Researcher: The binder covers a largely helical face of a flowering-plant histidine-containing phosphotransfer protein, where hydrophobic and small residues lie among charged ones.

Target: MESDRLQKLYIDFASVVFREGFLDNQYTQLQQLQDESEPKFVLQVGTLFLEDSGKLINGLRSILDQQDVDFEKLDACVRKLMGSSASIGARRVKNVCMAFHNSCKKGSKEGCLKCLQQVAQEYLLVKRKLETLFKLETQILAAGGSVPLLSQ

Starting minibinder: KKKKKKKKKKKKKLAKQLKRYKEKMKLWAKMVLKSFDDDDDDDDITPPYPIKFIIQVFKYLKKELKKKLEQ

Predicted starting complex, target first:
């Protein structure tokens, strides 16, 4: 059946996503909050995360482009991204944010620039993974199936 | 009179569904905050920022629910 084929593709792709650390168990816990009344809950949360995170990364870039870097503003932006990535289970983004926070505390512009490059890279990677997951979830639902619970 | 009864019934349905969303948001926040407690603790990193995103999601869901009930 078409839904069975799509579910297998979804599980196989997701297993790689978890193994490589793009998502962690917090994503699975988020899936457990999804029910028949909100069958696109995780997709909606993930879409909001990607929009919010993109804006935050642009904000980080703008703050670091200033002649005098305001490290308190920079750190507040980093902590917002850390919180949202942790909330969805974007482990690699969260980990870069932790290093970024430490560079902000030291007032190290060079360290912050390295972390900005890394978090932008990790954001684009997890964005592609999430977009693929959401496309498969939408196709599964359209075929009359249910989105499988993922496990690590 | 008739409009007041419909409005009261819609408010009751809205309140019930919002209570379910709030319980989901509380469970989600608890799980996220617990993950920070299990790591090396630094008070500067911990809350409130996971809660801000979760509140943003709740506001979005509330808005979408109100649209559905108003038809």
């Amino acid at each position: 059946m078409e839904s069975d084929r799509l579910q297998k593709l979804y599980i196989d792709f997701a297993s790689v996503v978890f193994r490589e650390g793009f998502l962690d168990n917090q994503y699975t816990q988020l899936q457990q909050l999804q029910d028949e009344s909100e069958p696109k809950f995780v997709l909606q949360v993930g879409t909001l995360f990607l929009e919010d995170s993109g804006k935050l990364i642009n904000g980080l870039r703008s703050i670091l482009d200033q002649q005098d870097v305001d490290f308190e503003k920079l750190d507040a932006c980093v902590r917002k991204l850390m919180g949202s990535s942790a909330s969805i289970g974007a482990r690699r983004v969260k980990n870069v944010c932790m290093a970024f926070h430490n560079s902000c505390k030291k007032g190290s512009k060079e360290g912050c620039l390295k972390c900005l490059q890394q978090v932008a890279q990790e954001y684009l990677l997890v964005k592609r993974k999430l977009e693929t997951l959401f496309k498969l979830e939408t196709q599964i639902l359209a075929a009359g199936g249910s989105v499988p619970l993922l496990s690590q | 009179k008739k409009k007041k009864k419909k409005k009261k019934k819609k408010k009751k349905k809205l309140a019930k569904q919002l209570k379910r969303y709030k319980e989901k948001m509380k469970l989600w926040a608890k799980m996220v905050l617990k993950s920070f407690d299990d790591d090396d603790d630094d008070d500067d990193i911990t809350p409130p920022y996971p809660i801000k995103f979760i509140i943003q999601v709740f506001k979005y869901l509330k808005k979408e629910l109100k649209k559905k009930l108003e038809q």

Modeller: Every structure and binding effect here is a computer prediction, not a measurement. Residues belong to the two-helix binder unless marked as the target's.

Researcher: Loop residue I45 touches target H101, and P50, in helix 2, touches target G83. Does I45K/P50K weaken or strengthen binding?

Modeller: It strengthens predicted binding and becomes the working design. K45 has no steady partner and K50 only grazes target G83 and S87, but K52 and F53 now meet target K80 and D52, respectively. Removing proline may let the helix settle differently, though neither substitution is isolated.

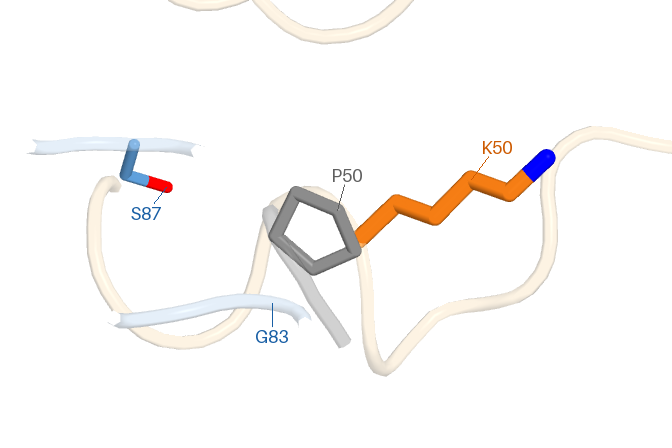
P50K near target G83 and S87, with the old side chain gray, the new one orange and target residues blue. Only one of the repeated predictions is pictured each time, with dashes for its possible hydrogen bonds; a bond that most other predictions lack is treated as absent in the text.

Researcher: M31 touches target Q29 and L33, Q56 brushes target D52, K50 skims the surface, and L18 has no steady contact. True or false: L18V/M31L/K50A/Q56W changes binding very little.

Modeller: False; predicted binding improves, making this the working design. W56 lies against target L48 and D52, A50 against target G83, and L31 against target Q29; V18 stays unengaged. D43, K45 and T46 gather around target R79. A broad ring and a snug alanine plausibly improve the fit, but the credit belongs to the set.

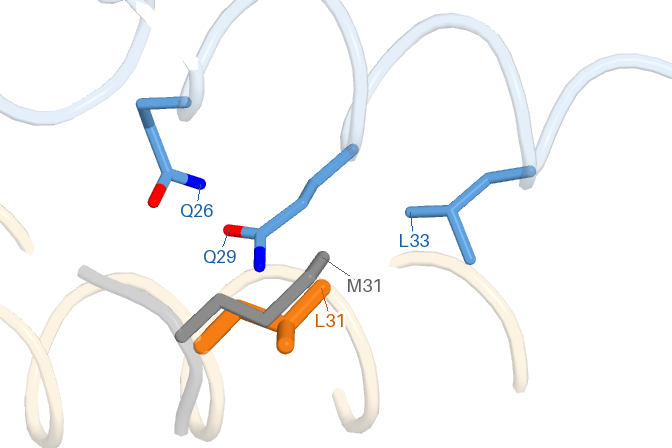
M31L near target Q26, Q29 and L33.

Researcher: In helix 2, T46 hydrogen-bonds to target R79 and Y60 rests on target L48. Does T46N/Y60K loosen the binder's hold?

Modeller: No, the modelled hold is about the same, so the working design stays. N46 hardly reaches target R79, while K60 still touches target L48, probably through its hydrocarbon stem. New helix 1 contacts may offset lost loop salt bridges.

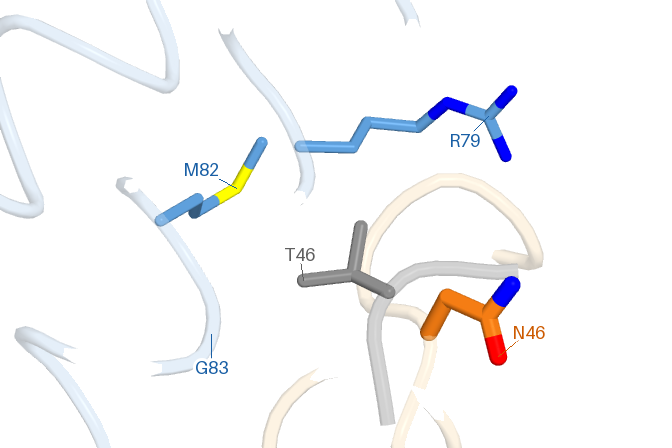
T46N near target R79, M82 and G83.

Researcher: L31 meets target Q29, and Y60 target L48. Would you keep L31K/Y60Q or drop it?

Modeller: Either way; predicted binding hardly shifts, so it isn't carried forward. Both contacts survive, and K31 adds target L33. Long polar side chains apparently serve here too.

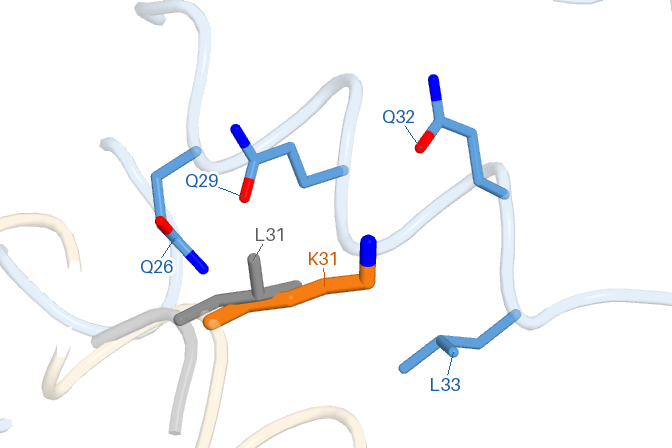
L31K near target Q29 and L33.

Researcher: K24 and D43 form salt bridges with target D35 and R79, respectively; V32 touches target Q26 and S87, and Y60 target L48. Does K24N/V32H/D43Y/Y60M weaken or strengthen binding?

Modeller: It greatly weakens predicted binding. Both bridges vanish, although N24 keeps a hydrogen bond to the target's L33 backbone. H32 bonds to target Q26, while Y43 and M60 touch target M82 and L48. Lost charge pairing and a bulkier residue at 32 could both contribute.

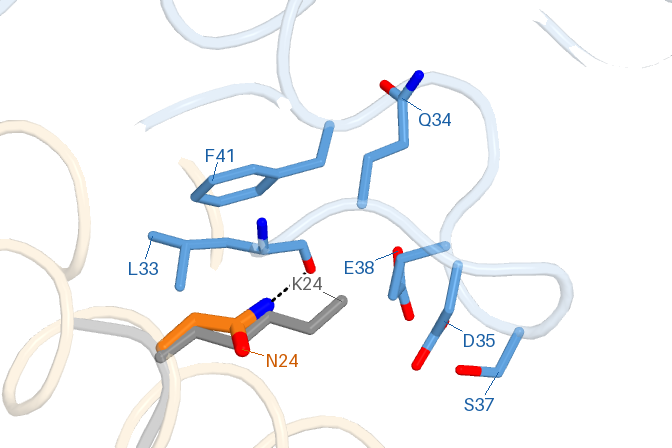
K24N near target L33, D35 and F41.

Researcher: Y21, L27 and F36 contact target E38, L33 and A86, respectively. F53 sits among target F49, D52, S84 and S87. True or false: Y21N/L27F/F36I/F53L makes little difference.

Modeller: False; predicted binding deteriorates sharply, and the binder cannot be placed reliably. Losing aromatic bulk at 53 may matter, but there are no trustworthy contacts to explain it.

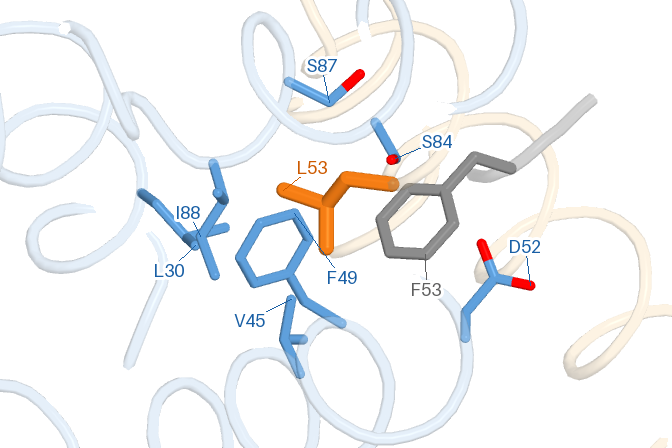
F53L, overlaid on the working design's pose, near target F49, D52, S84 and S87.

Researcher: W28 nestles against target L30, L33, V45 and S87. Flanking F53, Y49 touches target R79 and K80, and L61 target F41 and Q44. Does W28Y/Y49A/F53H/L61F reduce the hold?

Modeller: Yes, the modelled hold falls steeply. Y28 preserves tryptophan's contacts, including a hydrogen bond to the target's S87 backbone, and F61 meets target Q44 and L48. But H53 retains only target S84, and A49 scarcely reaches the surface. Thinner packing along helix 2 is a likely cause.

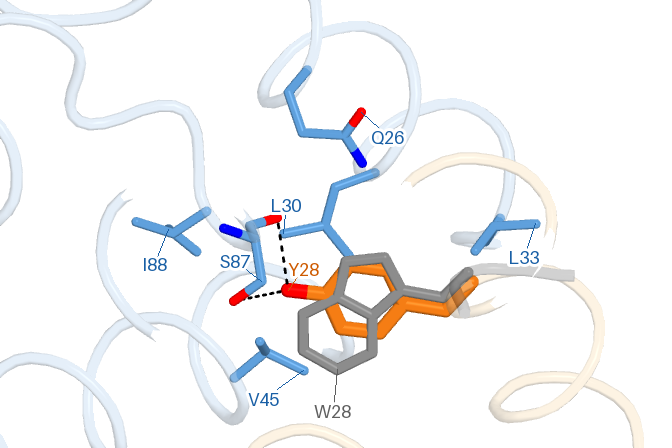
W28Y near target L30, L33, V45 and S87.

Researcher: T46 and Y49 engage target R79, while F53 contacts target S87 and I54 grazes it. Keep or drop T46V/Y49F/F53E/I54M?

Modeller: Drop it; predicted binding suffers badly, with no dependable arrangement. Glutamate at 53 would bring negative charge beside target D52 and hydrophobic target F49, a plausible mismatch.

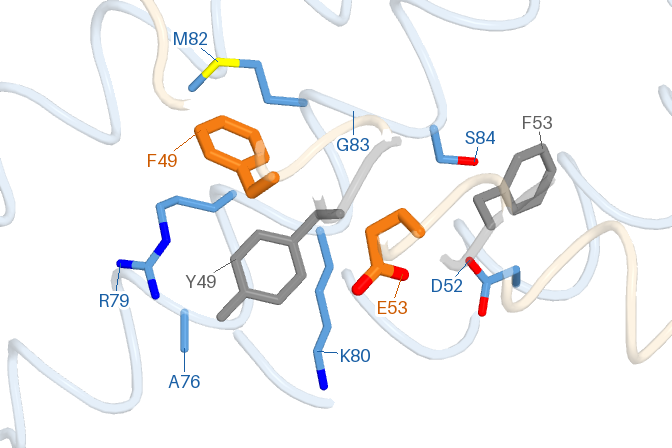
F53E and Y49F near target D52, R79, K80 and S84.

Researcher: V32 sits against target Q26 and S87, with I54 just brushing the latter. Does V32S/I54T weaken or strengthen binding?

Modeller: It weakens predicted binding. S32 hydrogen-bonds to both target residues, and T54 remains marginal. The new bonds may not repay the loss of nonpolar surface, since polar groups must shed water to form them.

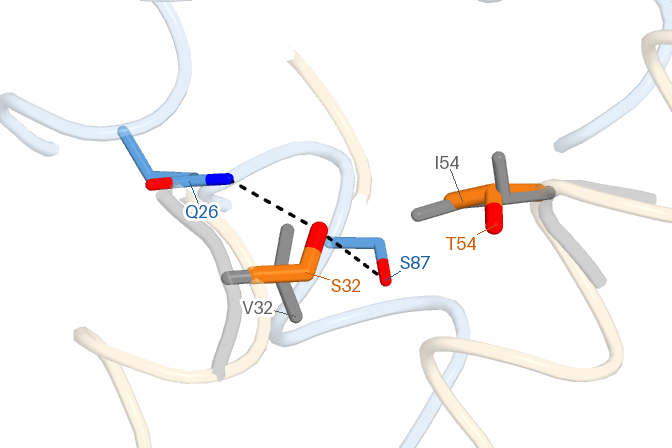
V32S and I54T near target Q26 and S87.

Researcher: R20 skims target S37, D43 pairs with target R79, and V32 and I54 border target S87. True or false: R20Y/V32L/D43E/I54H changes binding very little.

Modeller: False; computed binding is far worse. Y20 and H54 gain hydrogen bonds to target D35 and S87, and L32 keeps valine's partners, but E43 disengages. Crowding around target S87 is possible, though the contacts don't settle it.

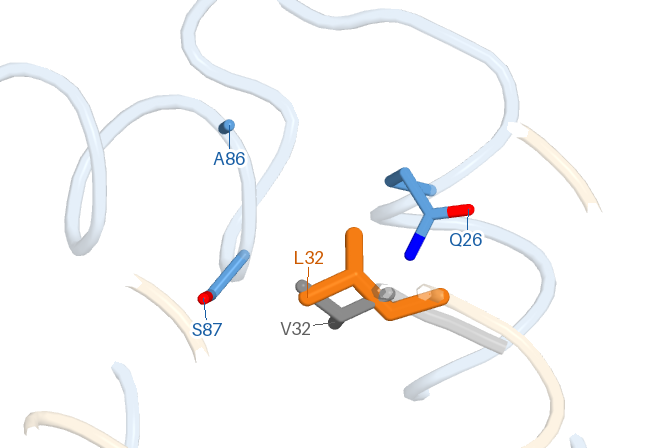
V32L near target Q26, A86 and S87.

Researcher: Along helix 2, Y49, F53, V57 and L61 touch target residues including K80, F49, L48 and F41, respectively. Does Y49D/F53T/V57L/L61S loosen the hold?

Modeller: Yes, the predicted hold is much weaker, and no reliable placement emerges. Trading large side chains for small polar ones probably strips this helix of its hydrophobic face.

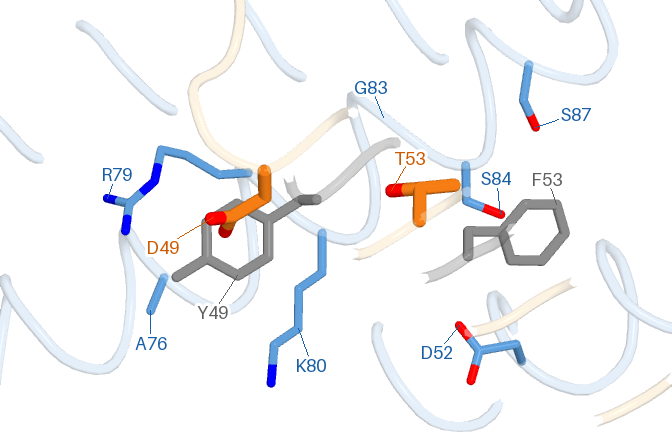
F53T and Y49D near target D52, R79, K80 and S84.

Researcher: In helix 1, R20 grazes target S37 and L31 rests on target Q29. Would you keep R20N/L31A?

Modeller: Either way; expected binding is about level, and the working design stands. N20 hydrogen-bonds to target S37, while A31 makes only glancing contact. Neither long side chain seems essential.

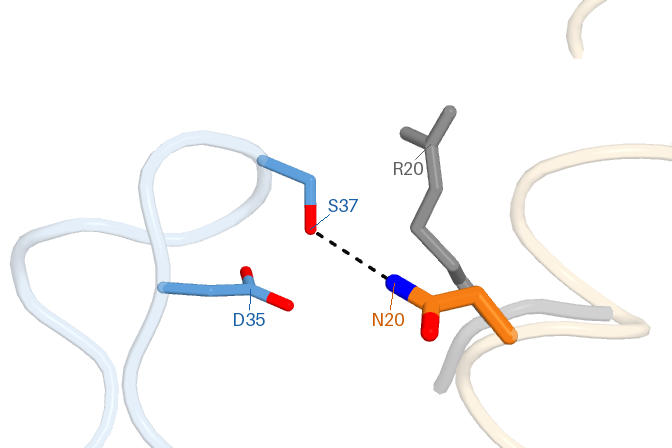
R20N near target D35 and S37.

Researcher: V32 and F53 share target S87, K45 touches target R79, and A50 covers target G83. Does V32A/K45E/A50Q/F53D weaken or strengthen binding?

Modeller: It weakens predicted binding severely, leaving the binder's position uncertain. Aspartate at 53 could repel target D52, and the smaller A32 could lose packing, but their effects cannot be separated.

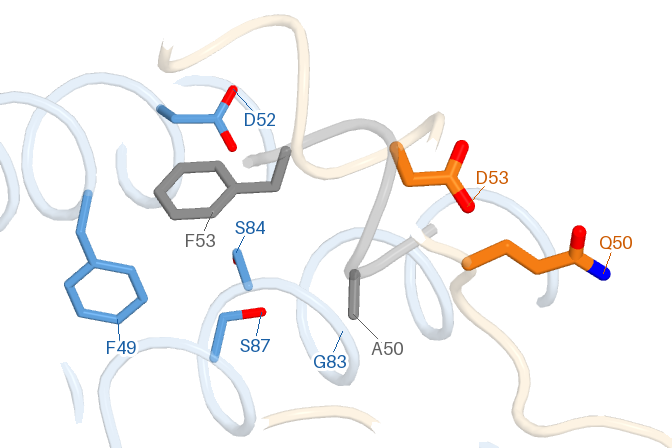
F53D and A50Q, overlaid on the working design's pose, near target F49, D52 and G83.

Researcher: K2, D40 and E64 lack steady contacts, whereas F53 lies against target F49 and its neighbours. True or false: K2S/D40G/F53W/E64Q changes binding very little.

Modeller: True, by prediction, so the working design is unchanged. W53 touches target V45, F49, S84 and S87 and hydrogen-bonds to target D52. Another large aromatic ring evidently fits, without a clear advantage.

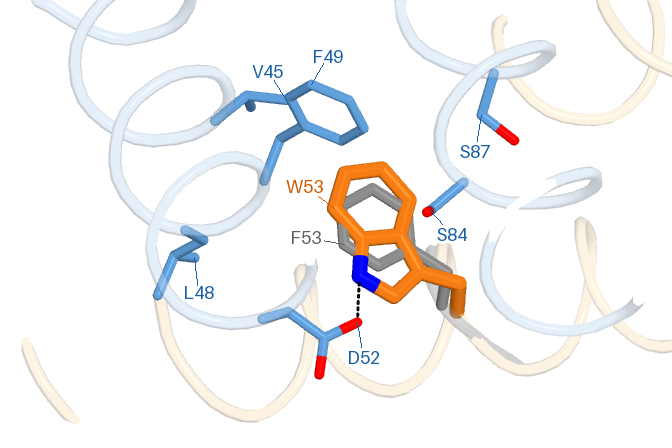
F53W near target V45, F49, D52, S84 and S87.

Researcher: K45 leans on target R79, and Y60 on target L48. Does K45D/Y60K reduce the hold?

Modeller: No, the modelled hold is essentially unaffected, and the variant isn't adopted. K60 keeps its partner. D45 forms a salt bridge with target R79 as D43 and T46 lose their bonds to it, suggesting an even exchange.

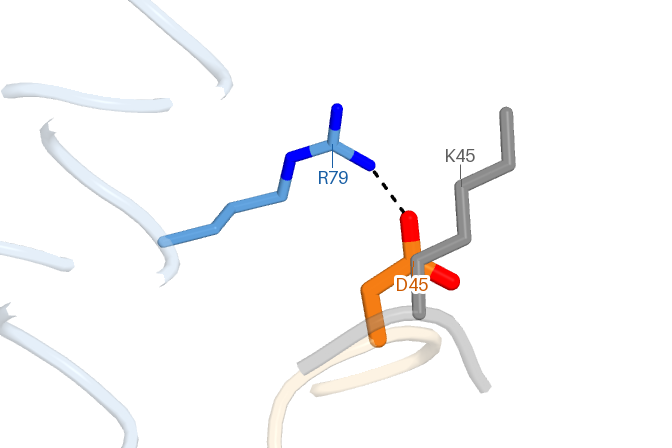
K45D near target R79.

Researcher: K24 bonds to target D35 and the target's L33 backbone, and V32 touches target Q26 and S87. Keep or drop K24T/V32N?

Modeller: Drop it; predicted binding suffers greatly. T24 touches target L33 and F41 but makes neither bond, N32 loses target Q26, and the loop's salt bridges disappear. Losing lysine's charge and reach may compound the cost of a polar residue at 32.

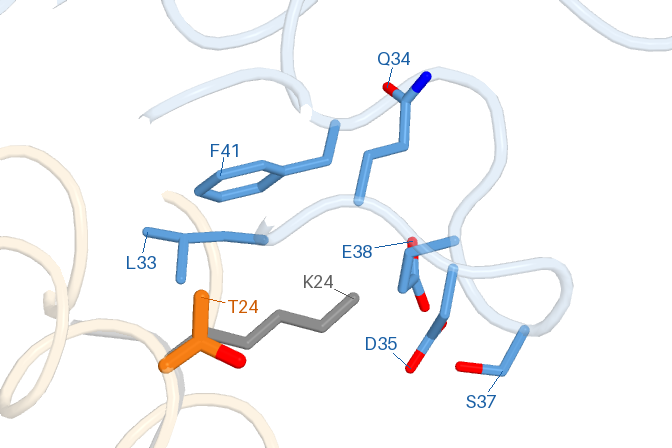
K24T near target L33, D35 and F41.

Researcher: Which design comes out best?

Modeller: The working design from the second trial, with a confidently modelled interface and better predicted binding than the start. It carries L18V/M31L/I45K/P50A/Q56W.

Final design: KKKKKKKKKKKKKLAKQVKRYKEKMKLWAKLVLKSFDDDDDDDDKTPPYAIKFIIWVFKYLKKELKKKLEQ

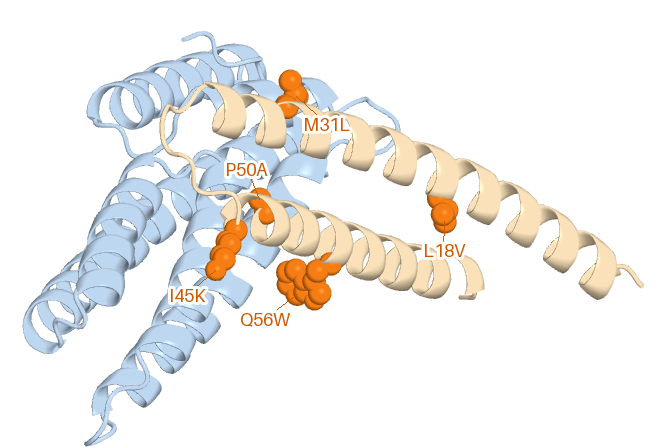
The final complex, with the target pale blue, the binder pale orange and side chains that differ from the start as orange spheres.

Researcher: What does this target want from a binder?

Modeller: The predictions favor an aromatic core: W28 against target L30, L33 and V45, and phenylalanine or tryptophan at 53 beside target F49. Around it, they favor compact, nonpolar V32 at target Q26 and S87, K24 paired with target D35, and Y49 across target R79 and K80. Small A50 over target G83 and broad W56 on target L48 belong to an improving set. Positions 31 and 60 appear tolerant, as does the choice of bonding partner for target R79.

Because substitutions come in groups, these preferences are inferences. The predictions argue against smaller or acidic residues at 53, shortening K24, and polar or bulkier residues at 32, even when they add hydrogen bonds.